Mutating a nanobody against a VOC domain-containing protein

The target, a VOC domain-containing protein: MTAPAYNTMAWFQVGTDDPDAARRFYGRLFGWSFAADPGGDGRYDLVSYPGAELPSGGVFDTGGREPGHAIFCVVVEDVAAICAETELAGGQVVVPPTTRPSGLVFADLRDPAGNLFGVFSPPPAP

The starting nanobody, with both chains numbered sequentially: EVQLVESGGGLVQAGGSLRLSCVASGIISVLNLMAWYRQPPGNERDWVATIYMNLLFYADSVKGRFTVSRDNAKNTLYLQMNSLEPEDTATYYCWDEKREIWGQGTLVTVSS

Predicted complex (target, then binder):
């Protein structure tokens, strides 16, 4: 039980049109385990590392509607500040800062080579 | 549709501990942000703690004393409250961000 380490990967996602093959592959290589997200649209498996009590990422069934991907999401203190720095550093803001009802803010970014990744910040206190 | 039911509140002396539960009547995704809030008598509702995926966040007033956790198999969110103080007296509510619903609350009274 720990506070988040800001500027670290808090979540990852593997997008694939063949989730069964992905589960077999990563399970064989790394011993990862998989369970359907109980919130259940049937398209998302949670990934847990060996010995871990909580999942750290997911396998998303793209349904062939988008390219396969492996992306990460970084927890940061201030998403808007990171977005401004991204533009200055040669990256691109793909989905601008969006605030959820909880106050959690997220954005989707590309690095200078065009790799997509996400950022989010914890909800602010009211 | 989905309902949240808090339990575990009661009367406790200062320095004591309580564990609150919030049971959802339907399935709650790990990707769904869940939170605890509290409303002291005669005051506005204050944020207490949030759990999102494997990340935990706490209000400064409870950090180090309260712990939020969840049991996905039971659709249950927990709040372990230690070193309770009279200022912790409040009705405690569970909140589901995705559905924007609240539980009915459970009263915690901390006596001196």
């Amino acid at each position: 039980m720990t506070a988040p380490a800001y500027n670290t990967m808090a979540w990852f996602q593997v997008g694939t049109d063949d989730p069964d093959a992905a589960r077999r592959f990563y399970g064989r290589l790394f011993g990862w385990s998989f369970a359907a997200d109980p919130g259940g649209d049937g398209r998302y498996d949670l990934v847990s590392y060996p010995g871990a009590e909580l999942p750290s990422g997911g396998v998303f069934d793209t349904g062939g509607r988008e390219p396969g991907h492996a992306i990460f999401c970084v927890v940061v203190e201030d998403v808007a500040a990171i977005c401004a720095e991204t533009e200055l550093a040669g990256g691109q803001v793909v989905v601008p800062p969006t605030t959820r009802p909880s106050g959690l803010v997220f954005a989707d970014l590309r690095d200078p080579a065009g790799n997509l990744f996400g950022v989010f910040s914890p909800p602010p206190a009211p | 549709e989905v309902q949240l039911v808090e339990s575990g509140g009661g009367l406790v002396q200062a320095g004591g501990s309580l564990r609150l539960s919030c049971v959802a009547s339907g399935i709650i995704s790990v990707l769904n942000l869940m939170a605890w809030y509290r409303q002291p008598p005669g005051n506005e509702r204050d944020w207490v703690a949030t759990i999102y995926m494997n990340l935990l966040f706490y209000a400064d007033s409870v950090k180090g004393r309260f712990t939020v956790s969840r049991d996905n198999a039971k659709n249950t969110l927990y709040l372990q409250m230690n070193s309770l103080e009279p200022e912790d007296t409040a009705t405690y509510y569970c909140w589901d961000e995705k559905r924007e619903i609240w539980g009915q609350g459970t009263l915690v009274t901390v006596s001196s």

All structures and effects of mutations described here were computed by a prediction model, and none was measured.

The first step changed valine 30 to tyrosine and methionine 53 to leucine, and the variant was predicted to outperform the starting design. Tyr30 kept valine's contact with the target's Leu46 and reached Pro55, though a backbone hydrogen bond to Asp37 dropped out. Leu53 retained the target's Trp11 but lost Phe120. The ring's longer reach may have helped, but neither mutation was isolated. This variant became the parent.

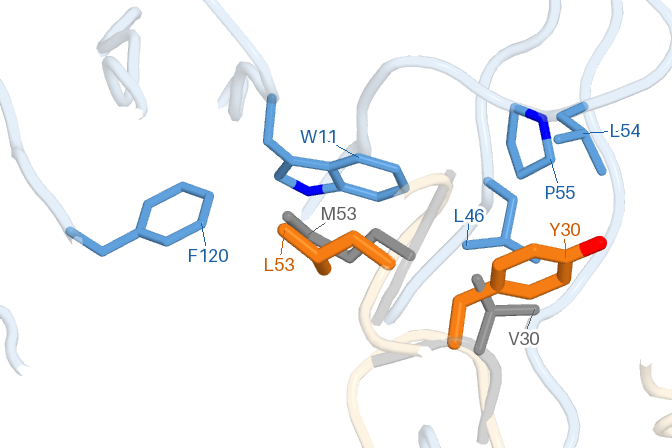
Valine 30 to tyrosine and methionine 53 to leucine, with old side chains gray, new ones orange, and target residues including Trp11, Leu46 and Pro55 blue. Here and below, any dashes link polar atoms that lie close in one sampled model; a bond that most other predictions lack is treated as absent in the text.

Tyrosine 52 to serine with asparagine 54 to aspartate seemed strongly unfavorable to predicted binding, and no reliable pose emerged. Tyr52 had hydrogen-bonded to the target's Arg100 and lain against Leu104 and Phe120, a span serine cannot cover. Asn54 had bonded to the backbone of the target's Pro55, and aspartate lacks its donor amide. The parent stayed.

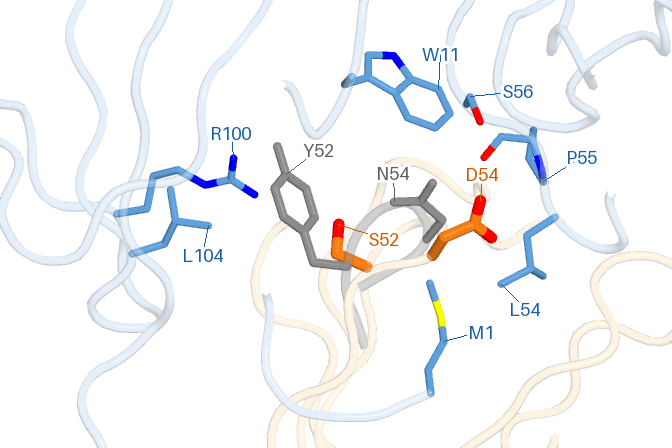
Tyrosine 52 to serine and asparagine 54 to aspartate, laid onto the parent's pose near the target's Pro55, Arg100 and Leu104.

With leucine 31 to asparagine and glutamate 100 to tryptophan, the nanobody was expected to bind less readily, so neither was kept. Leu31 had rested on the target's Tyr44, whereas Asn31 only grazed Arg100. Trp100 added the target's Ser102 to its Pro101 contact, but the pose shifted and the binder's Leu33 left Ser102 and Leu104.

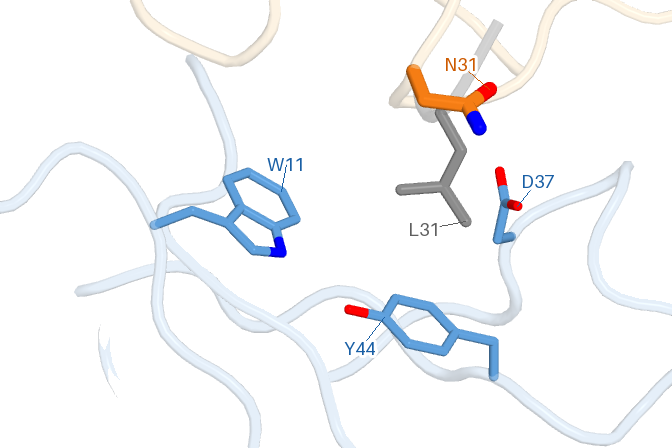
Leucine 31 to asparagine, with the target's Trp11, Asp37 and Tyr44.

Isoleucine 28 was then changed to valine and leucine 31 to glutamate. Predicted binding declined, and the parent was retained. Residue 28 only brushed the target's Pro38 either way. Glu31 gave up the target's Tyr44 for a salt bridge with Arg100, but sat near the like-charged Asp37. Again the pose moved, suggesting that a nonpolar residue at 31 helped seat the loop.

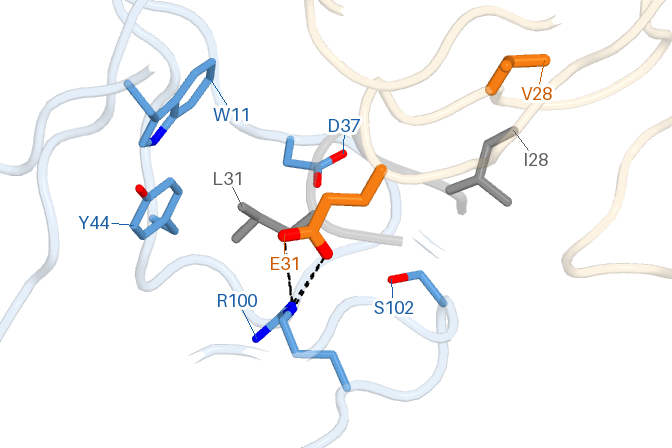
Leucine 31 to glutamate and isoleucine 28 to valine, with the target's Asp37, Tyr44 and Arg100.

In the model, asparagine 54 to methionine, leucine 55 to valine and glutamate 97 to tryptophan left the nanobody much worse at binding, with no dependable pose, and were dropped. Glu97 had made a salt bridge to the target's Arg100 and hydrogen bonds to Ser102, a network tryptophan cannot reproduce. Met54 also lacked asparagine's amide, and Val55 shortened a side chain that had met the target's Ala10, Val75 and Phe120.

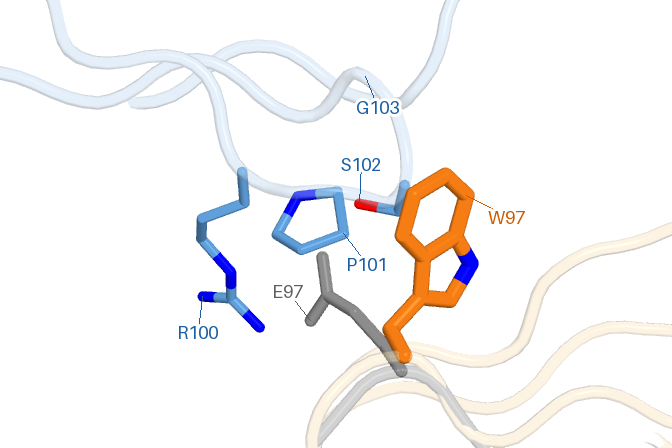
Glutamate 97 to tryptophan, laid onto the parent's pose beside the target's Arg100, Pro101 and Ser102.

The expected effect of serine 29 to alanine with tryptophan 95 to tyrosine was severely detrimental. The model could not place this variant with confidence, and it was discarded. Alanine removed the hydroxyl that could bond to the target's Asp37, while tyrosine offered a smaller ring where Trp95 had covered Pro101 and Ser102. Either loss might have mattered.

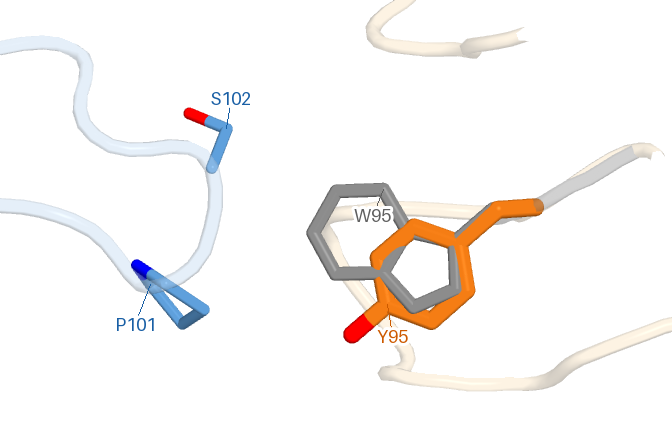
Tryptophan 95 to tyrosine, laid onto the parent's pose by the target's Pro101 and Ser102.

A variant combining serine 29 to valine, tyrosine 52 to phenylalanine and leucine 55 to valine was predicted to fall far short of the parent, which stayed. It had no convincing pose. Together the mutations removed the hydroxyls facing the target's Asp37 and Arg100 and trimmed the side chain next to Ala10, so the cause could not be singled out.

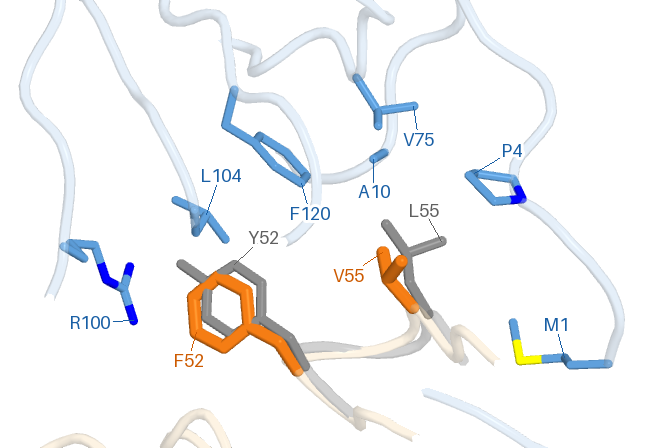
Tyrosine 52 to phenylalanine and leucine 55 to valine, laid onto the parent's pose near the target's Ala10, Arg100 and Phe120.

Asparagine 32 to aspartate, asparagine 54 to tyrosine and leucine 56 to proline appeared favorable to modelled binding, and all three passed into the new parent. Tyr54 traded a hydrogen bond to the backbone of the target's Pro55 for packing against that residue, keeping Trp11 and Leu54. Such a nonpolar patch plausibly suits a ring, though the credit cannot be divided. Pro56 loosened the contact with the target's Met1, and residue 32 had no consistent partner before or after.

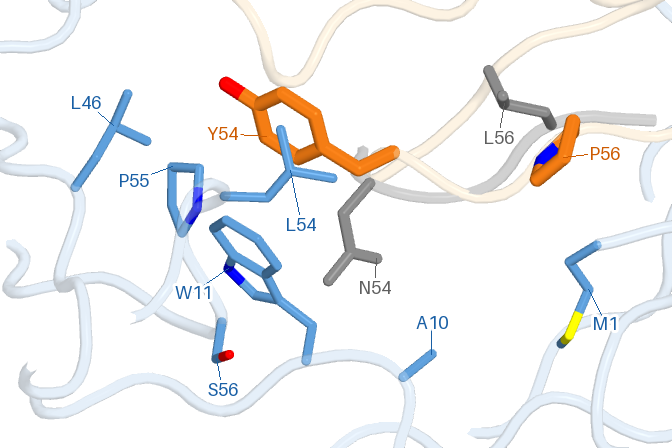
Asparagine 54 to tyrosine and leucine 56 to proline, with the target's Met1, Trp11, Leu54 and Pro55.

Carrying isoleucine 27 to phenylalanine, proline 56 to valine and glutamate 97 to tyrosine, the nanobody was predicted to bind far less readily. No trustworthy pose was found, and the parent stood. Ile27 had lain on the target's Pro38 and Pro56 had hardly made contact, so losing Glu97's charge beside the target's Arg100 was the likeliest explanation.

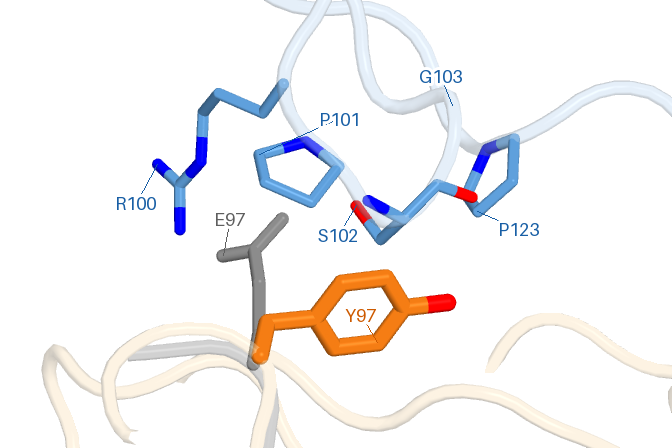
Glutamate 97 to tyrosine, laid onto the parent's pose near the target's Arg100, Pro101 and Ser102.

The next step made leucine 53 to methionine, tyrosine 54 to arginine and phenylalanine 57 to isoleucine. The computed outcome was a steep decline, and none was kept. Arg54 held the target's Leu54 and reached Ser56 but left Trp11 and Pro55, while Met53 lost the Phe120 contact that leucine made in this parent. Ile57 preserved the contacts with the target's Pro4 and Pro122. Thinner packing at 53 and 54 may have been responsible.

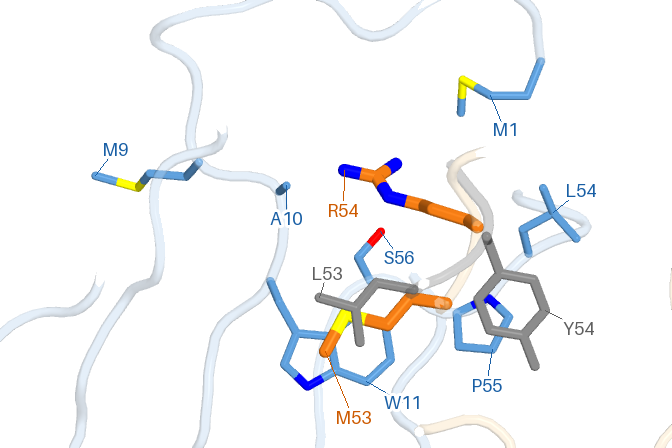
Tyrosine 54 to arginine and leucine 53 to methionine, with the target's Trp11, Leu54, Pro55 and Ser56.

Isoleucine 27 to asparagine, leucine 53 to isoleucine and phenylalanine 57 to proline left the modelled binding much poorer and the pose unresolved, so the parent remained. Proline removed the ring that had lain against the target's Pro4 and Pro122 and may have distorted the binder's backbone. Altered packing on the target's Pro38 and Trp11 could also have contributed.

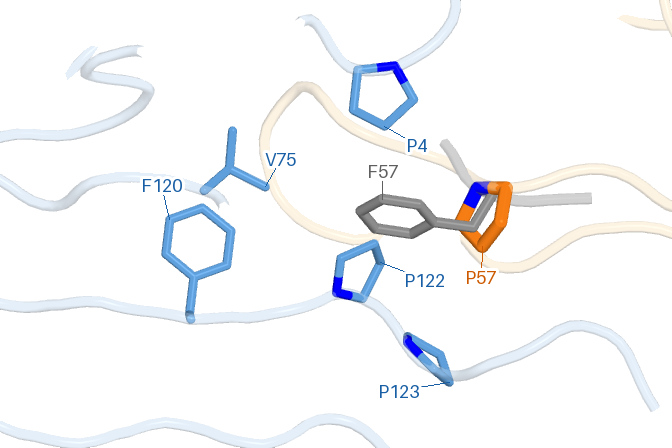
Phenylalanine 57 to proline, with the target's Pro4, Phe120 and Pro122.

For tyrosine 30 to tryptophan with tyrosine 52 to arginine, the predicted effect on affinity was very harmful. The variant lacked a credible pose and was set aside. Arginine presumably brought a positive charge next to the target's Arg100 while giving up the ring against Leu104 and Phe120. Trp30 may also have been too bulky beside the target's Leu46.

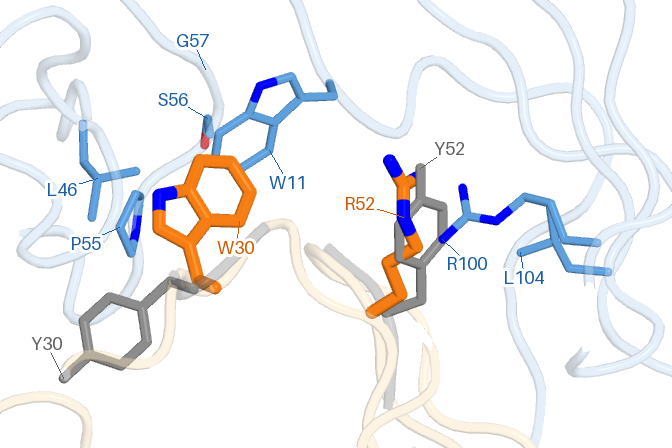
Tyrosine 52 to arginine and tyrosine 30 to tryptophan, laid onto the parent's pose near the target's Leu46, Arg100 and Leu104.

The combination of isoleucine 28 to leucine, tyrosine 52 to serine and proline 56 to isoleucine was predicted to underperform the parent badly, and was dropped. Its placement was uncertain. Residues 28 and 56 had made little or no contact, which pointed to the loss of Tyr52 from the target's Arg100, Leu104 and Phe120.

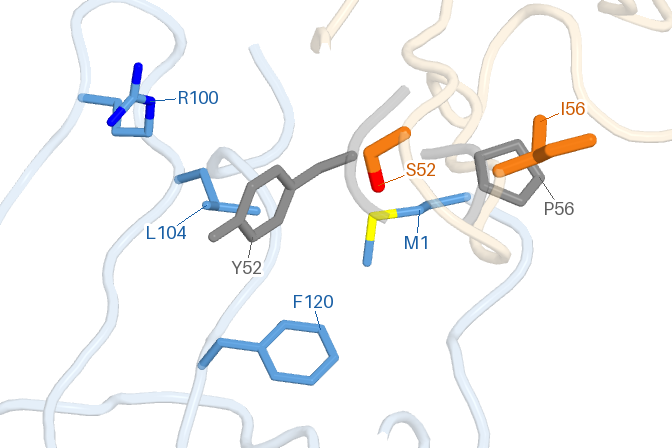
Tyrosine 52 to serine and proline 56 to isoleucine, with the target's Met1, Arg100, Leu104 and Phe120.

Isoleucine 27 to lysine with tyrosine 58 to phenylalanine seemed to favor predicted binding, and the variant became the parent. Lys27 lay on the target's Pro38 just as isoleucine had, and residue 58 still only skimmed Met1. The contacts did not explain the gain.

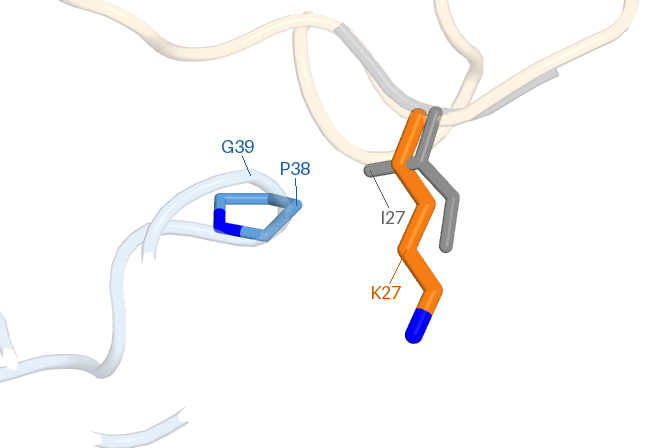
Isoleucine 27 to lysine, with the target's Pro38 and Gly39.

With lysine 27 to glutamate and tyrosine 30 to methionine, the nanobody was expected to bind about as before, and the parent was kept. Glu27 still met the target's Pro38, suggesting that charge mattered little there. Met30 lost the target's Trp11 and Pro55 but retained Leu46 and the backbone bond to Asp37 that Tyr30 made in this parent. A ring at 30 therefore looked dispensable.

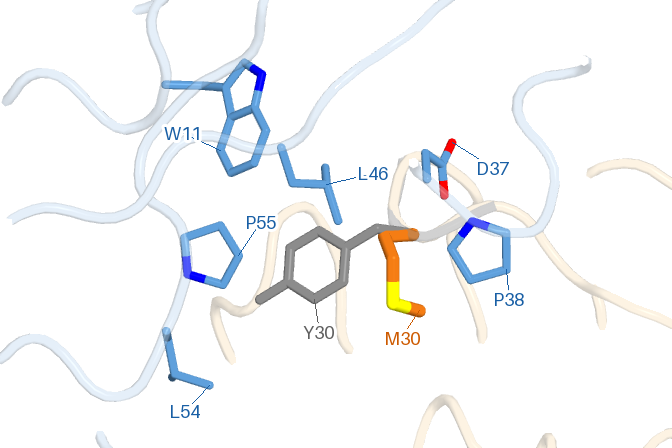
Tyrosine 30 to methionine, with the target's Trp11, Asp37, Leu46 and Pro55.

Changing serine 29 to arginine and glutamate 97 to tyrosine brought a sharp fall in computed binding, with no settled pose, and neither was adopted. Arginine might pair with the target's Asp37, but probably fitted poorly where the small serine had nestled against Gly39. Tyr97 again removed the salt bridge to the target's Arg100.

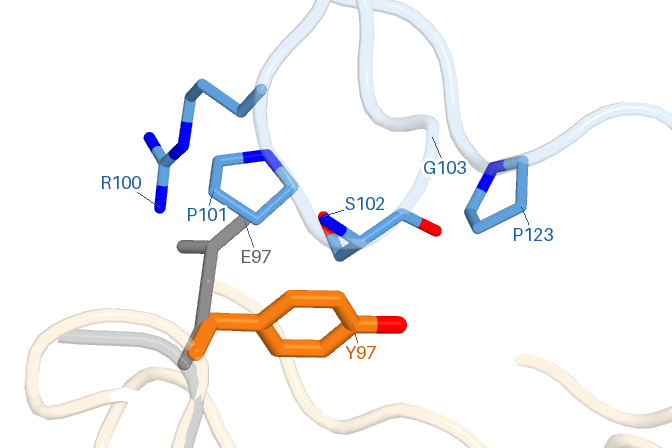
Glutamate 97 to tyrosine, laid onto the parent's pose alongside the target's Arg100, Pro101 and Ser102.

In the model, lysine 27 to isoleucine, tyrosine 52 to phenylalanine and leucine 53 to methionine left the nanobody far worse at binding, so the parent stayed. Phe52 still lay against the target's Leu104 and Phe120 but lost Arg100, hydrogen bond included. Ile27 kept the target's Pro38, and Met53 lost Phe120. The missing hydroxyl was a plausible cause, although the two reversions may have shared the cost.

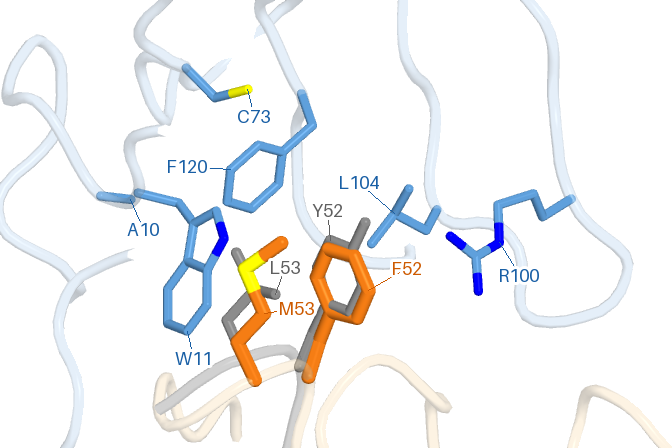
Tyrosine 52 to phenylalanine and leucine 53 to methionine, with the target's Trp11, Arg100, Leu104 and Phe120.

The best design overall carried Lys27, Tyr30, Asp32, Leu53, Tyr54, Pro56 and Phe58. Its predicted binding was far better than the starting design's, though the modelled interface was only moderately confident.

Its sequence was: EVQLVESGGGLVQAGGSLRLSCVASGKISYLDLMAWYRQPPGNERDWVATIYLYLPFFADSVKGRFTVSRDNAKNTLYLQMNSLEPEDTATYYCWDEKREIWGQGTLVTVSS

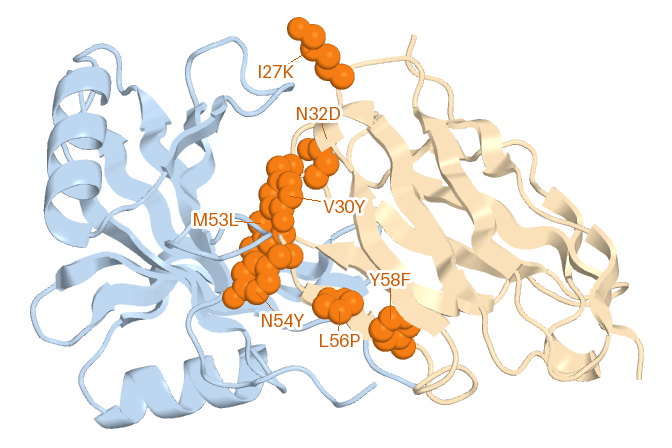
The final complex, with the target pale blue, the nanobody pale orange and side chains that differ from the start as orange spheres.

For this target, the predictions favored a few polar anchors around a nonpolar center, though mutations always came in groups and individual roles remain inferences. The anchors were the binder's Glu97, pairing with the target's Arg100 and Ser102; Tyr52, offering a hydroxyl to Arg100 and a ring to Leu104 and Phe120; and a small Ser29, bonding to Asp37. Every variant that replaced one of these fared far worse.

Around the target's Trp11, Tyr44, Leu46 and Leu54, the model preferred leucine at binder positions 31 and 53, tyrosine at 54, and tyrosine or methionine at 30. It also favored keeping Leu55 against the target's Ala10, Phe57 against Pro4 and Pro122, and Trp95 over Pro101, while position 27 accepted either charge. The predictions argued against polar residues at 31, aspartate or arginine at 54, aromatics at 97, and any loss of the ring or hydroxyl at 52.